Student: How can a small helical binder cover a greasy patch that is ringed with charges? That is the problem posed by this ArpU family phage transcriptional regulator from Bacillota.

Target: MRLFEIDEYTLPPFDHVNWQKTKELVGVFLSAFKVNRERVGMSVYPNLTQDCTLVVSIDPIKEKWKEGILLSNYEENYMKTEQCFIHAFTAIMHPYRPEVTERRRRVFFYRYLYGLPVPLVSERINYQKNIIVDDSKMAMMQFALALDLLVLE

Starting minibinder: MKEFIEQLIEAADELIKRFSKKHLSSRETRRIRRYFRRKIEQSKSEEEAEEVMVDAFNYLMNIIFSQ

Co-folded model of the target and the binder:
């Protein structure tokens, strides 16, 4: 049995996705994620490893929460959008090709967190533009689905 | 400014509709939609409207993650 068929059954076809509205809703989440990080003094962009996993660093707000110290409203919002982002970013994956997982996550990171256009991402990671476009669509669909933000036609 | 406000209102409506399926009654959904729509419409700048939208998203996410 081919694993591609399993993937096709678990994800909607590209032509059933309302890309404009999906990108709008994910954009709202990413704006909230960045604002929530900035409000607590964190870097707007999370750090990635070479394998495109999120760097788990010492997080003073997470340490406050573990110790039972009361969090401010800003700190609570930060923790929640962090949890959502980690969950959704981790959902960007290929089930058995880790190099595709890495590429999709890097494309998502450059395209939608840094806001780089396809030609610049193509040049930066040395893949053809059509691959960047396909990765962008697949990563956006996986990320949006994980947050229940995927809008269908 | 008008297009931006209209886009934010549409996004807010869509977010609230999605959360209402699992977490809110129909009446609660309409009340929250009306509240955030009004606050976005009353915003004096694009920056203020975006802050309302961030607040709306944080409010809805608190509902989801309290489950």
């Amino acid at each position: 049995m081919r694993l591609f068929e399993i993937d096709e059954y678990t994800l909607p076809p590209f032509d059933h996705v309302n890309w404009q509205k999906t990108k709008e809703l994910v954009g709202v989440f990413l704006s909230a994620f960045k604002v929530n990080r900035e409000r607590v003094g964190m870097s707007v962009y999370p750090n990635l490893t070479q394998d495109c996993t999120l760097v788990v660093s010492i997080d003073p707000i997470k340490e406050k929460w573990k110790e039972g110290i009361l969090l401010s409203n800003y700190e609570e919002n930060y923790m929640k959008t962090e949890q959502c982002f980690i969950h959704a970013f981790t959902a960007i994956m290929h089930p058995y090709r880790p190099e595709v997982t890495e590429r999709r996550r890097r494309v998502f990171f450059y395209r939608y967190l840094y806001g780089l256009p396809v030609p610049l991402v193509s040049e930066r990671i040395n893949y053809q533009k059509n691959i960047i476009v396909d990765d962008s669509k697949m990563a956006m669909m996986q990320f949006a689905l994980a947050l229940d933000l995927l809008v269908l036609e | 400014m008008k297009e931006f406000i209209e886009q934010l209102i549409e996004a807010a409506d869509e977010l609230i509709k999605r959360f209402s399926k699992k977490h809110l009654s129909s009446r609660e959904t309409r009340r929250i939609r009306r509240y955030f729509r009004r606050k976005i419409e009353q915003s004096k700048s694009e920056e203020e409207a975006e802050e309302v939208m961030v607040d709306a998203f944080n409010y809805l996410m608190n509902i989801i993650f309290s489950q």

Tutor: It has to bury the nonpolar side chains without stranding the polar ones. Target Leu25, Val28, Phe29, Ala32, Val35 and Cys84 offer nonpolar surface, bordered by Lys21, Glu24, Arg39, Lys80 and the loop at Asp148. The binder faces them with its first and third helices. All structures and binding outcomes here come from computation, and none is measured.

Student: What happens in the first trial, with binder changes Arg18→Ala/Met53→Val?

Tutor: Predicted binding is weaker. Arg18 forms a salt bridge with target Asp148 and hydrogen bonds to that loop's backbone, while Met53 rests on target Val28. Both replacements are shorter and may fall out of reach, but the variant cannot be placed reliably. The starting design remains the current lead.

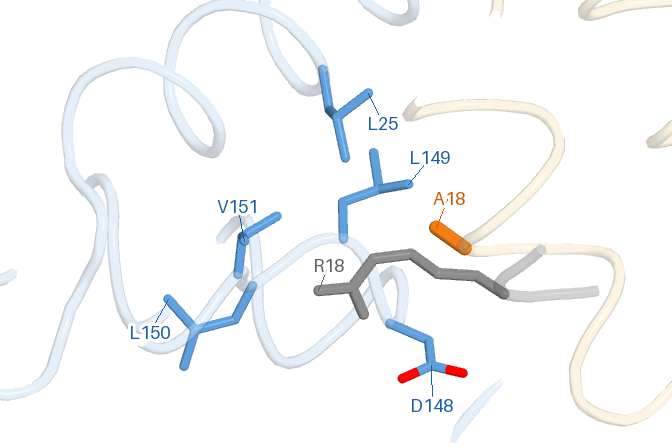
Arg18→Ala near target Asp148, Leu149 and Leu150, with the old side chain gray, the new one orange and target residues blue. Throughout, dashed lines are the polar contacts of just the one model drawn; the description keeps to bonds found in a majority of the models.

Student: And Met53→Trp/Met61→Tyr?

Tutor: That is predicted to diminish binding greatly. The methionines lie against target Val28 and Cys84, respectively. Rigid rings may not fit where flexible chains do, though no dependable pose emerges to show which is at fault.

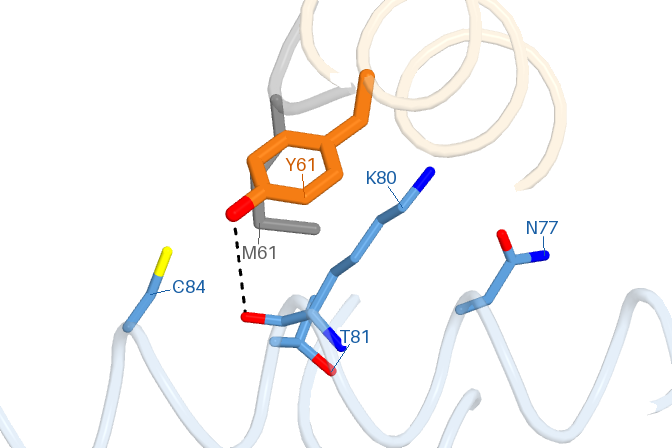
Met61→Tyr beside target Lys80, Thr81 and Cys84.

Student: What about Leu15→Met/Asp55→Val?

Tutor: It underperforms in silico. Leu15 sits against target Leu25 and Val28, and Asp55 only grazes target Arg39. The variant's placement is uncertain, so the contacts don't explain the loss.

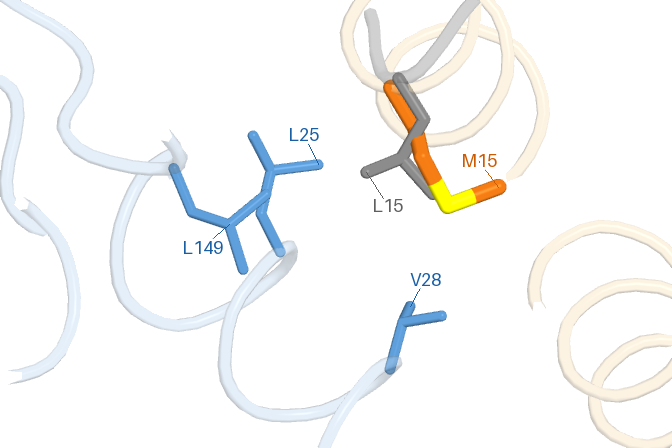
Leu15→Met beside target Leu25, Val28 and Leu149.

Student: How does Leu15→Phe/Phe65→Glu fare?

Tutor: Predicted binding is about the same. Phe15 keeps leucine's partners and adds target Leu149, while position 65 shifts from target Cys84 to Lys80. Binder Phe57 trades target Val28 for Thr81, and Arg18 loses its salt bridge and its touch on target Leu149. Gains and losses may cancel, and the changes are not kept.

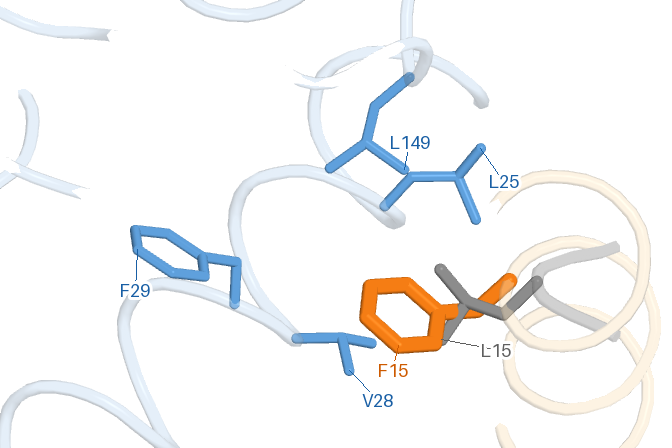
Leu15→Phe among target Leu25, Val28, Phe29 and Leu149.

Student: What does Val54→Lys/Phe57→Asn do?

Tutor: It is predicted to destabilize the complex severely. Val54 covers target Ala32 and Val35, and Phe57 covers target Val28, Phe29 and Ala32. No trustworthy pose results, but burying a charge and an amide on this greasy surface would probably cost hydration with little in return.

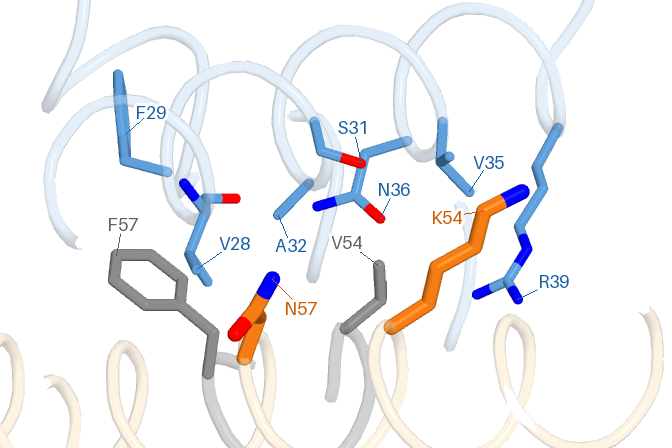
Val54→Lys/Phe57→Asn laid onto the earlier design's pose, near target Val28, Phe29, Ala32 and Val35.

Student: And Arg18→Phe/Phe57→Val?

Tutor: Predicted binding is essentially unchanged, so the current lead stays. Phe18 gives up the polar bonds to the loop and leans on target Leu25 and Val151. Val57 still meets target Val28 and Ala32 but misses Phe29. Binder Glu14 gains a salt bridge with target Lys21, and Ala11 and Phe65 reach target Glu24 and Gln83, which may compensate.

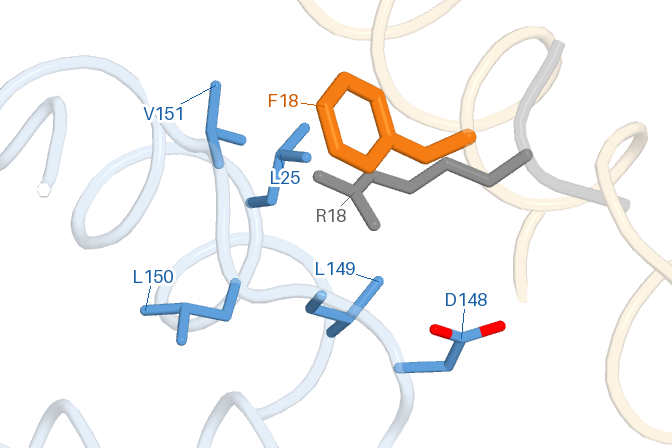
Arg18→Phe near target Leu25, Asp148 and Val151.

Student: What comes of Ala11→Ile/Glu14→Leu?

Tutor: The pair is predicted to boost binding greatly, and this becomes the current lead. Ala11 hardly reaches target Leu25 and Val28, whereas Ile11 settles against target Glu24. Leu14 keeps glutamate's contact with target Leu25 and adds Lys21. Even charged residues have nonpolar stems, and covering them plausibly helps, though neither change can be credited alone.

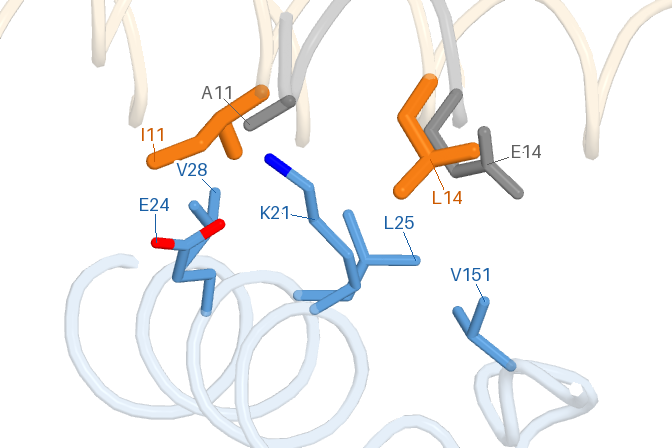
Ala11→Ile/Glu14→Leu beside target Lys21, Glu24 and Leu25.

Student: From there, what about Lys22→Gln/Met61→Glu?

Tutor: Predicted binding is much weaker. Lys22 has no lasting partner in the current lead, while Met61 lies against target Lys80 and Cys84. A partly buried carboxylate at 61 is the likelier culprit, but that is inference, with two changes and no reliable pose.

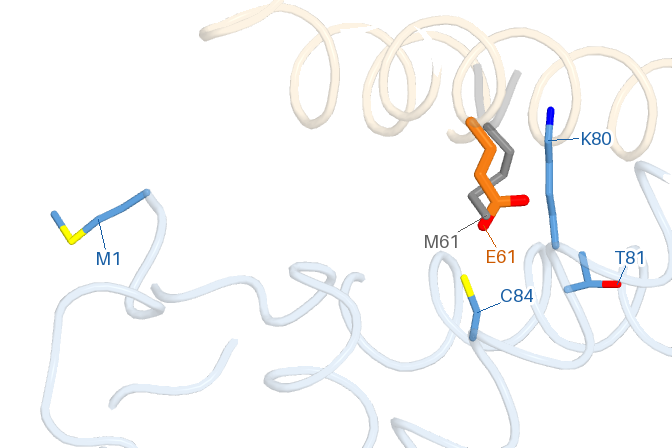
Met61→Glu near target Lys80, Thr81 and Cys84.

Student: How does Glu10→Gln/Ile11→Tyr compare?

Tutor: It underperforms badly in silico. Glu10 now forms a salt bridge with target Lys21, and neutral Gln10 has no consistent partner. Tyr11 keeps target Glu24 and adds Val28, so touching more is not enough. The lost charge pair, the bulky ring or both could be responsible.

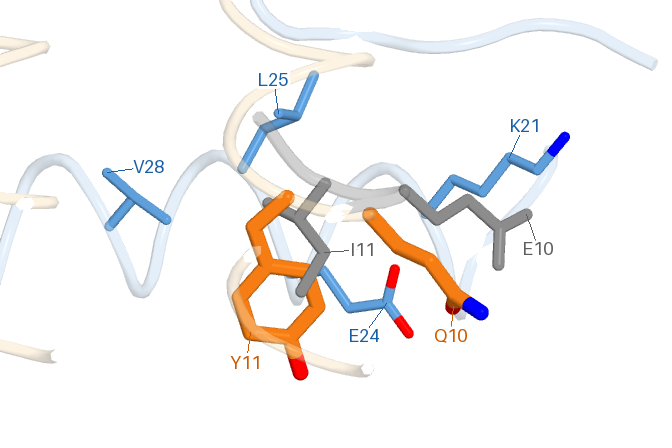
Glu10→Gln/Ile11→Tyr near target Lys21, Glu24 and Val28.

Student: And Met61→Leu?

Tutor: It is predicted to stabilize the complex and is carried forward in the current lead. Leu61 keeps target Cys84 and lets go of Lys80, while binder Phe57 shifts from target Ala32 to Leu149. Leucine is similar in size to methionine but less flexible, so it may fill this spot with less loss of freedom.

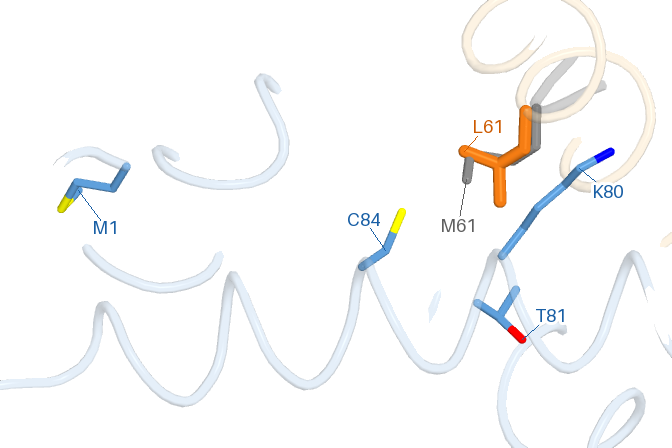
Met61→Leu near target Lys80, Thr81 and Cys84.

Student: What happens with Val54→Ile/Phe65→Leu?

Tutor: That is predicted to diminish binding sharply. Ile54 meets the same target residues as valine: Ser31, Ala32 and Val35. Phe65 spans target Lys80, Gln83 and Cys84, but Leu65 retains only Lys80. A salt bridge that the current lead makes between binder Lys22 and target Asp148 also disappears. Crowding at 54 or thinner coverage at 65 may contribute.

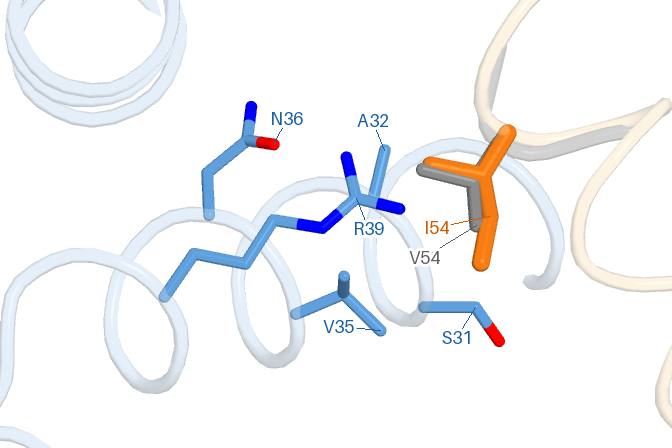
Val54→Ile beside target Ser31, Ala32 and Val35.

Student: And Arg18→Ile/Phe65→Trp?

Tutor: It performs about equally in silico and is not adopted. Ile18 loses arginine's polar bonds and merely brushes target Leu25 and Asp148. Trp65 holds target Lys80 and Gln83 but not Cys84. The contacts don't explain the tie, though it again suggests that Arg18 is replaceable.

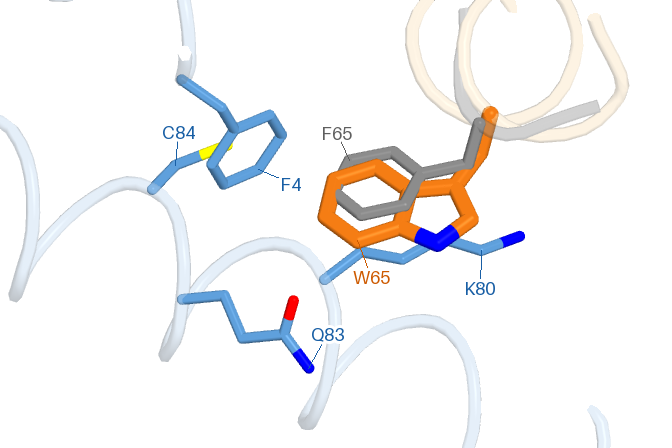
Phe65→Trp near target Lys80, Gln83 and Cys84.

Student: What about His23→Tyr?

Tutor: Predicted binding holds level. His23 has no regular partner, and tyrosine only skims target Phe4, probably burying too little to matter. Histidine stays.

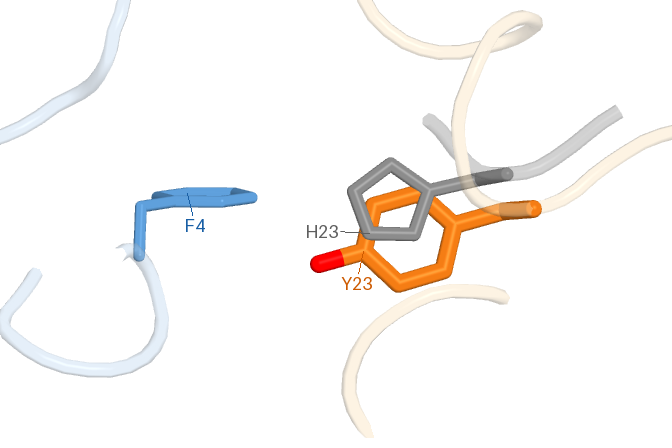
His23→Tyr near target Phe4.

Student: How does Ile11→Lys/Asp55→Asn do?

Tutor: It is predicted to destabilize the complex greatly. Lys11 lies against target Glu24, as isoleucine does, but no salt bridge appears. Position 55 stays at the fringe of target Arg39, now uncharged, and binder Phe57 slips from target Leu149 back to Ala32. An unpaired charge at 11 may be costly, although the change at 55 could share the blame.

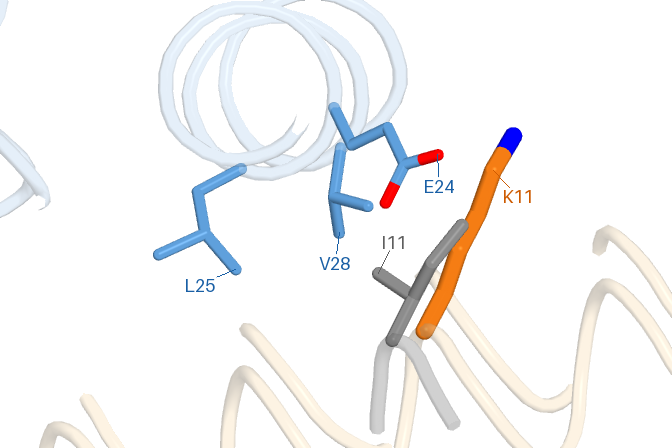
Ile11→Lys near target Glu24, Leu25 and Val28.

Student: And Glu51→Asp/Phe65→Arg?

Tutor: Predicted binding is far weaker. Glu51 forms a salt bridge with target Arg39, which the shorter aspartate loses with nothing in its place. Arg65 touches target Lys80 and hydrogen bonds to Gln83, but leaves Cys84 and brings like charges together. Binder Lys22 also loses its bridge. New polar links from binder Gln7 and Glu10 to target Glu24 and Lys21 apparently cannot compensate.

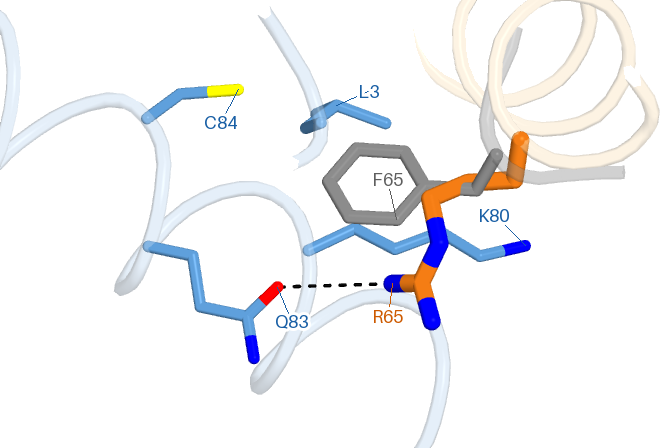
Phe65→Arg near target Lys80, Gln83 and Cys84.

Student: What does Leu61→Val give?

Tutor: It underperforms by a wide margin in silico. Valine meets target Lys80 instead of Cys84. Binder Phe57 retreats from target Leu149 to Ala32 and Lys22 loses its bridge, though Gln7 gains a hydrogen bond to target Glu24. This single change suggests that being nonpolar is not enough at 61, and that leucine's reach and shape matter.

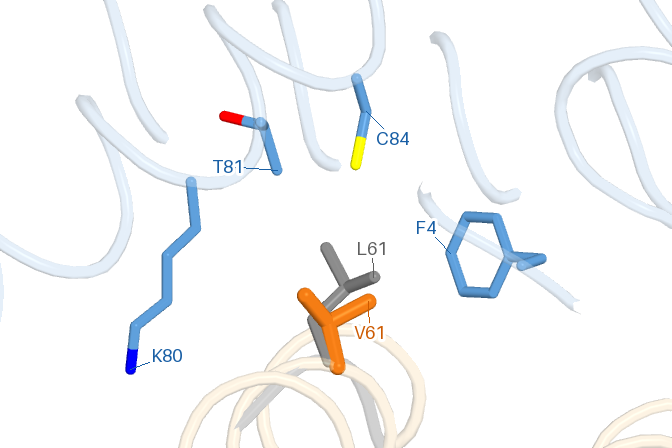
Leu61→Val near target Lys80, Thr81 and Cys84.

Student: And Leu8→Gln/Glu51→Leu?

Tutor: The pair is predicted to boost binding, and both changes are kept. Position 8 has no persistent target contact before or after. Leu51 exchanges the salt bridge with target Arg39 for nonpolar contact with target Val35. Extending the greasy patch may be worth more than an exposed charge pair, though Gln8 could act indirectly.

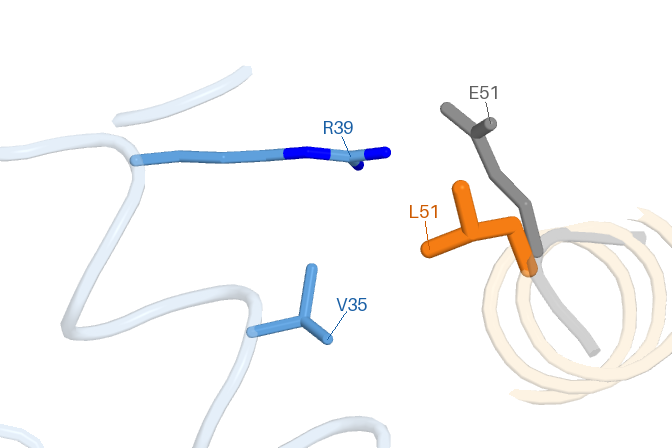
Glu51→Leu beside target Val35 and Arg39.

Student: Which design is best overall?

Tutor: That last one, carrying Leu8→Gln/Ala11→Ile/Glu14→Leu/Glu51→Leu/Met61→Leu. Its predicted binding is far stronger than the starting design's, and its interface is modelled with confidence.

Final design: MKEFIEQQIEIADLLIKRFSKKHLSSRETRRIRRYFRRKIEQSKSEEEAELVMVDAFNYLLNIIFSQ

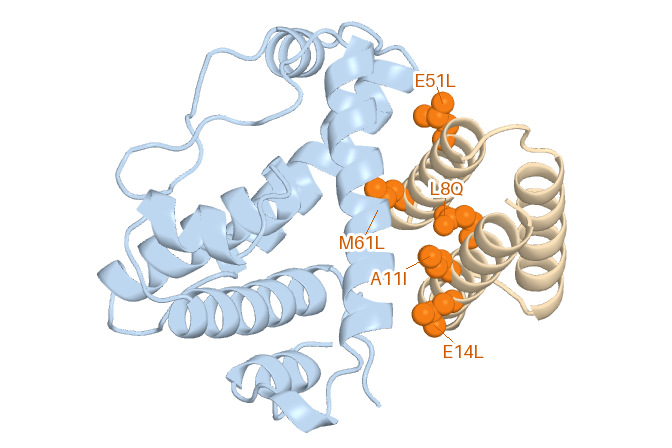
The final complex, with the target pale blue, the binder pale orange and side chains that differ from the start as orange spheres.

Student: So what does this target want from a binder?

Tutor: The predictions favor a broad, closely fitted nonpolar face. On the binder's first helix, that means Ile11 and Leu14 over target Glu24, Lys21 and Leu25, with leucine or perhaps phenylalanine at 15. On the third, it means Leu51, Met53, compact Val54 and nonpolar residue 57 along the target stretch from Val28 to Val35. Leucine at 61, against target Cys84, has the most direct support, and phenylalanine beside it at 65 is a sound choice.

Polar partners line the edges in the final model: binder Gln7, Glu10, Asn58 and Asn62 meet target Glu24, Lys21, Asn36 and Lys80, respectively. Arg18 grips the target's Asp148 loop, although large nonpolar replacements hold level in paired changes.

The predictions argue against shortening 61 to valine. Less certainly, since these come in pairs, they disfavor charges at 11, 54 and 61, an amide at 57, bulky rings at 11, 53 and 61, aspartate at 51, and leucine or arginine at 65.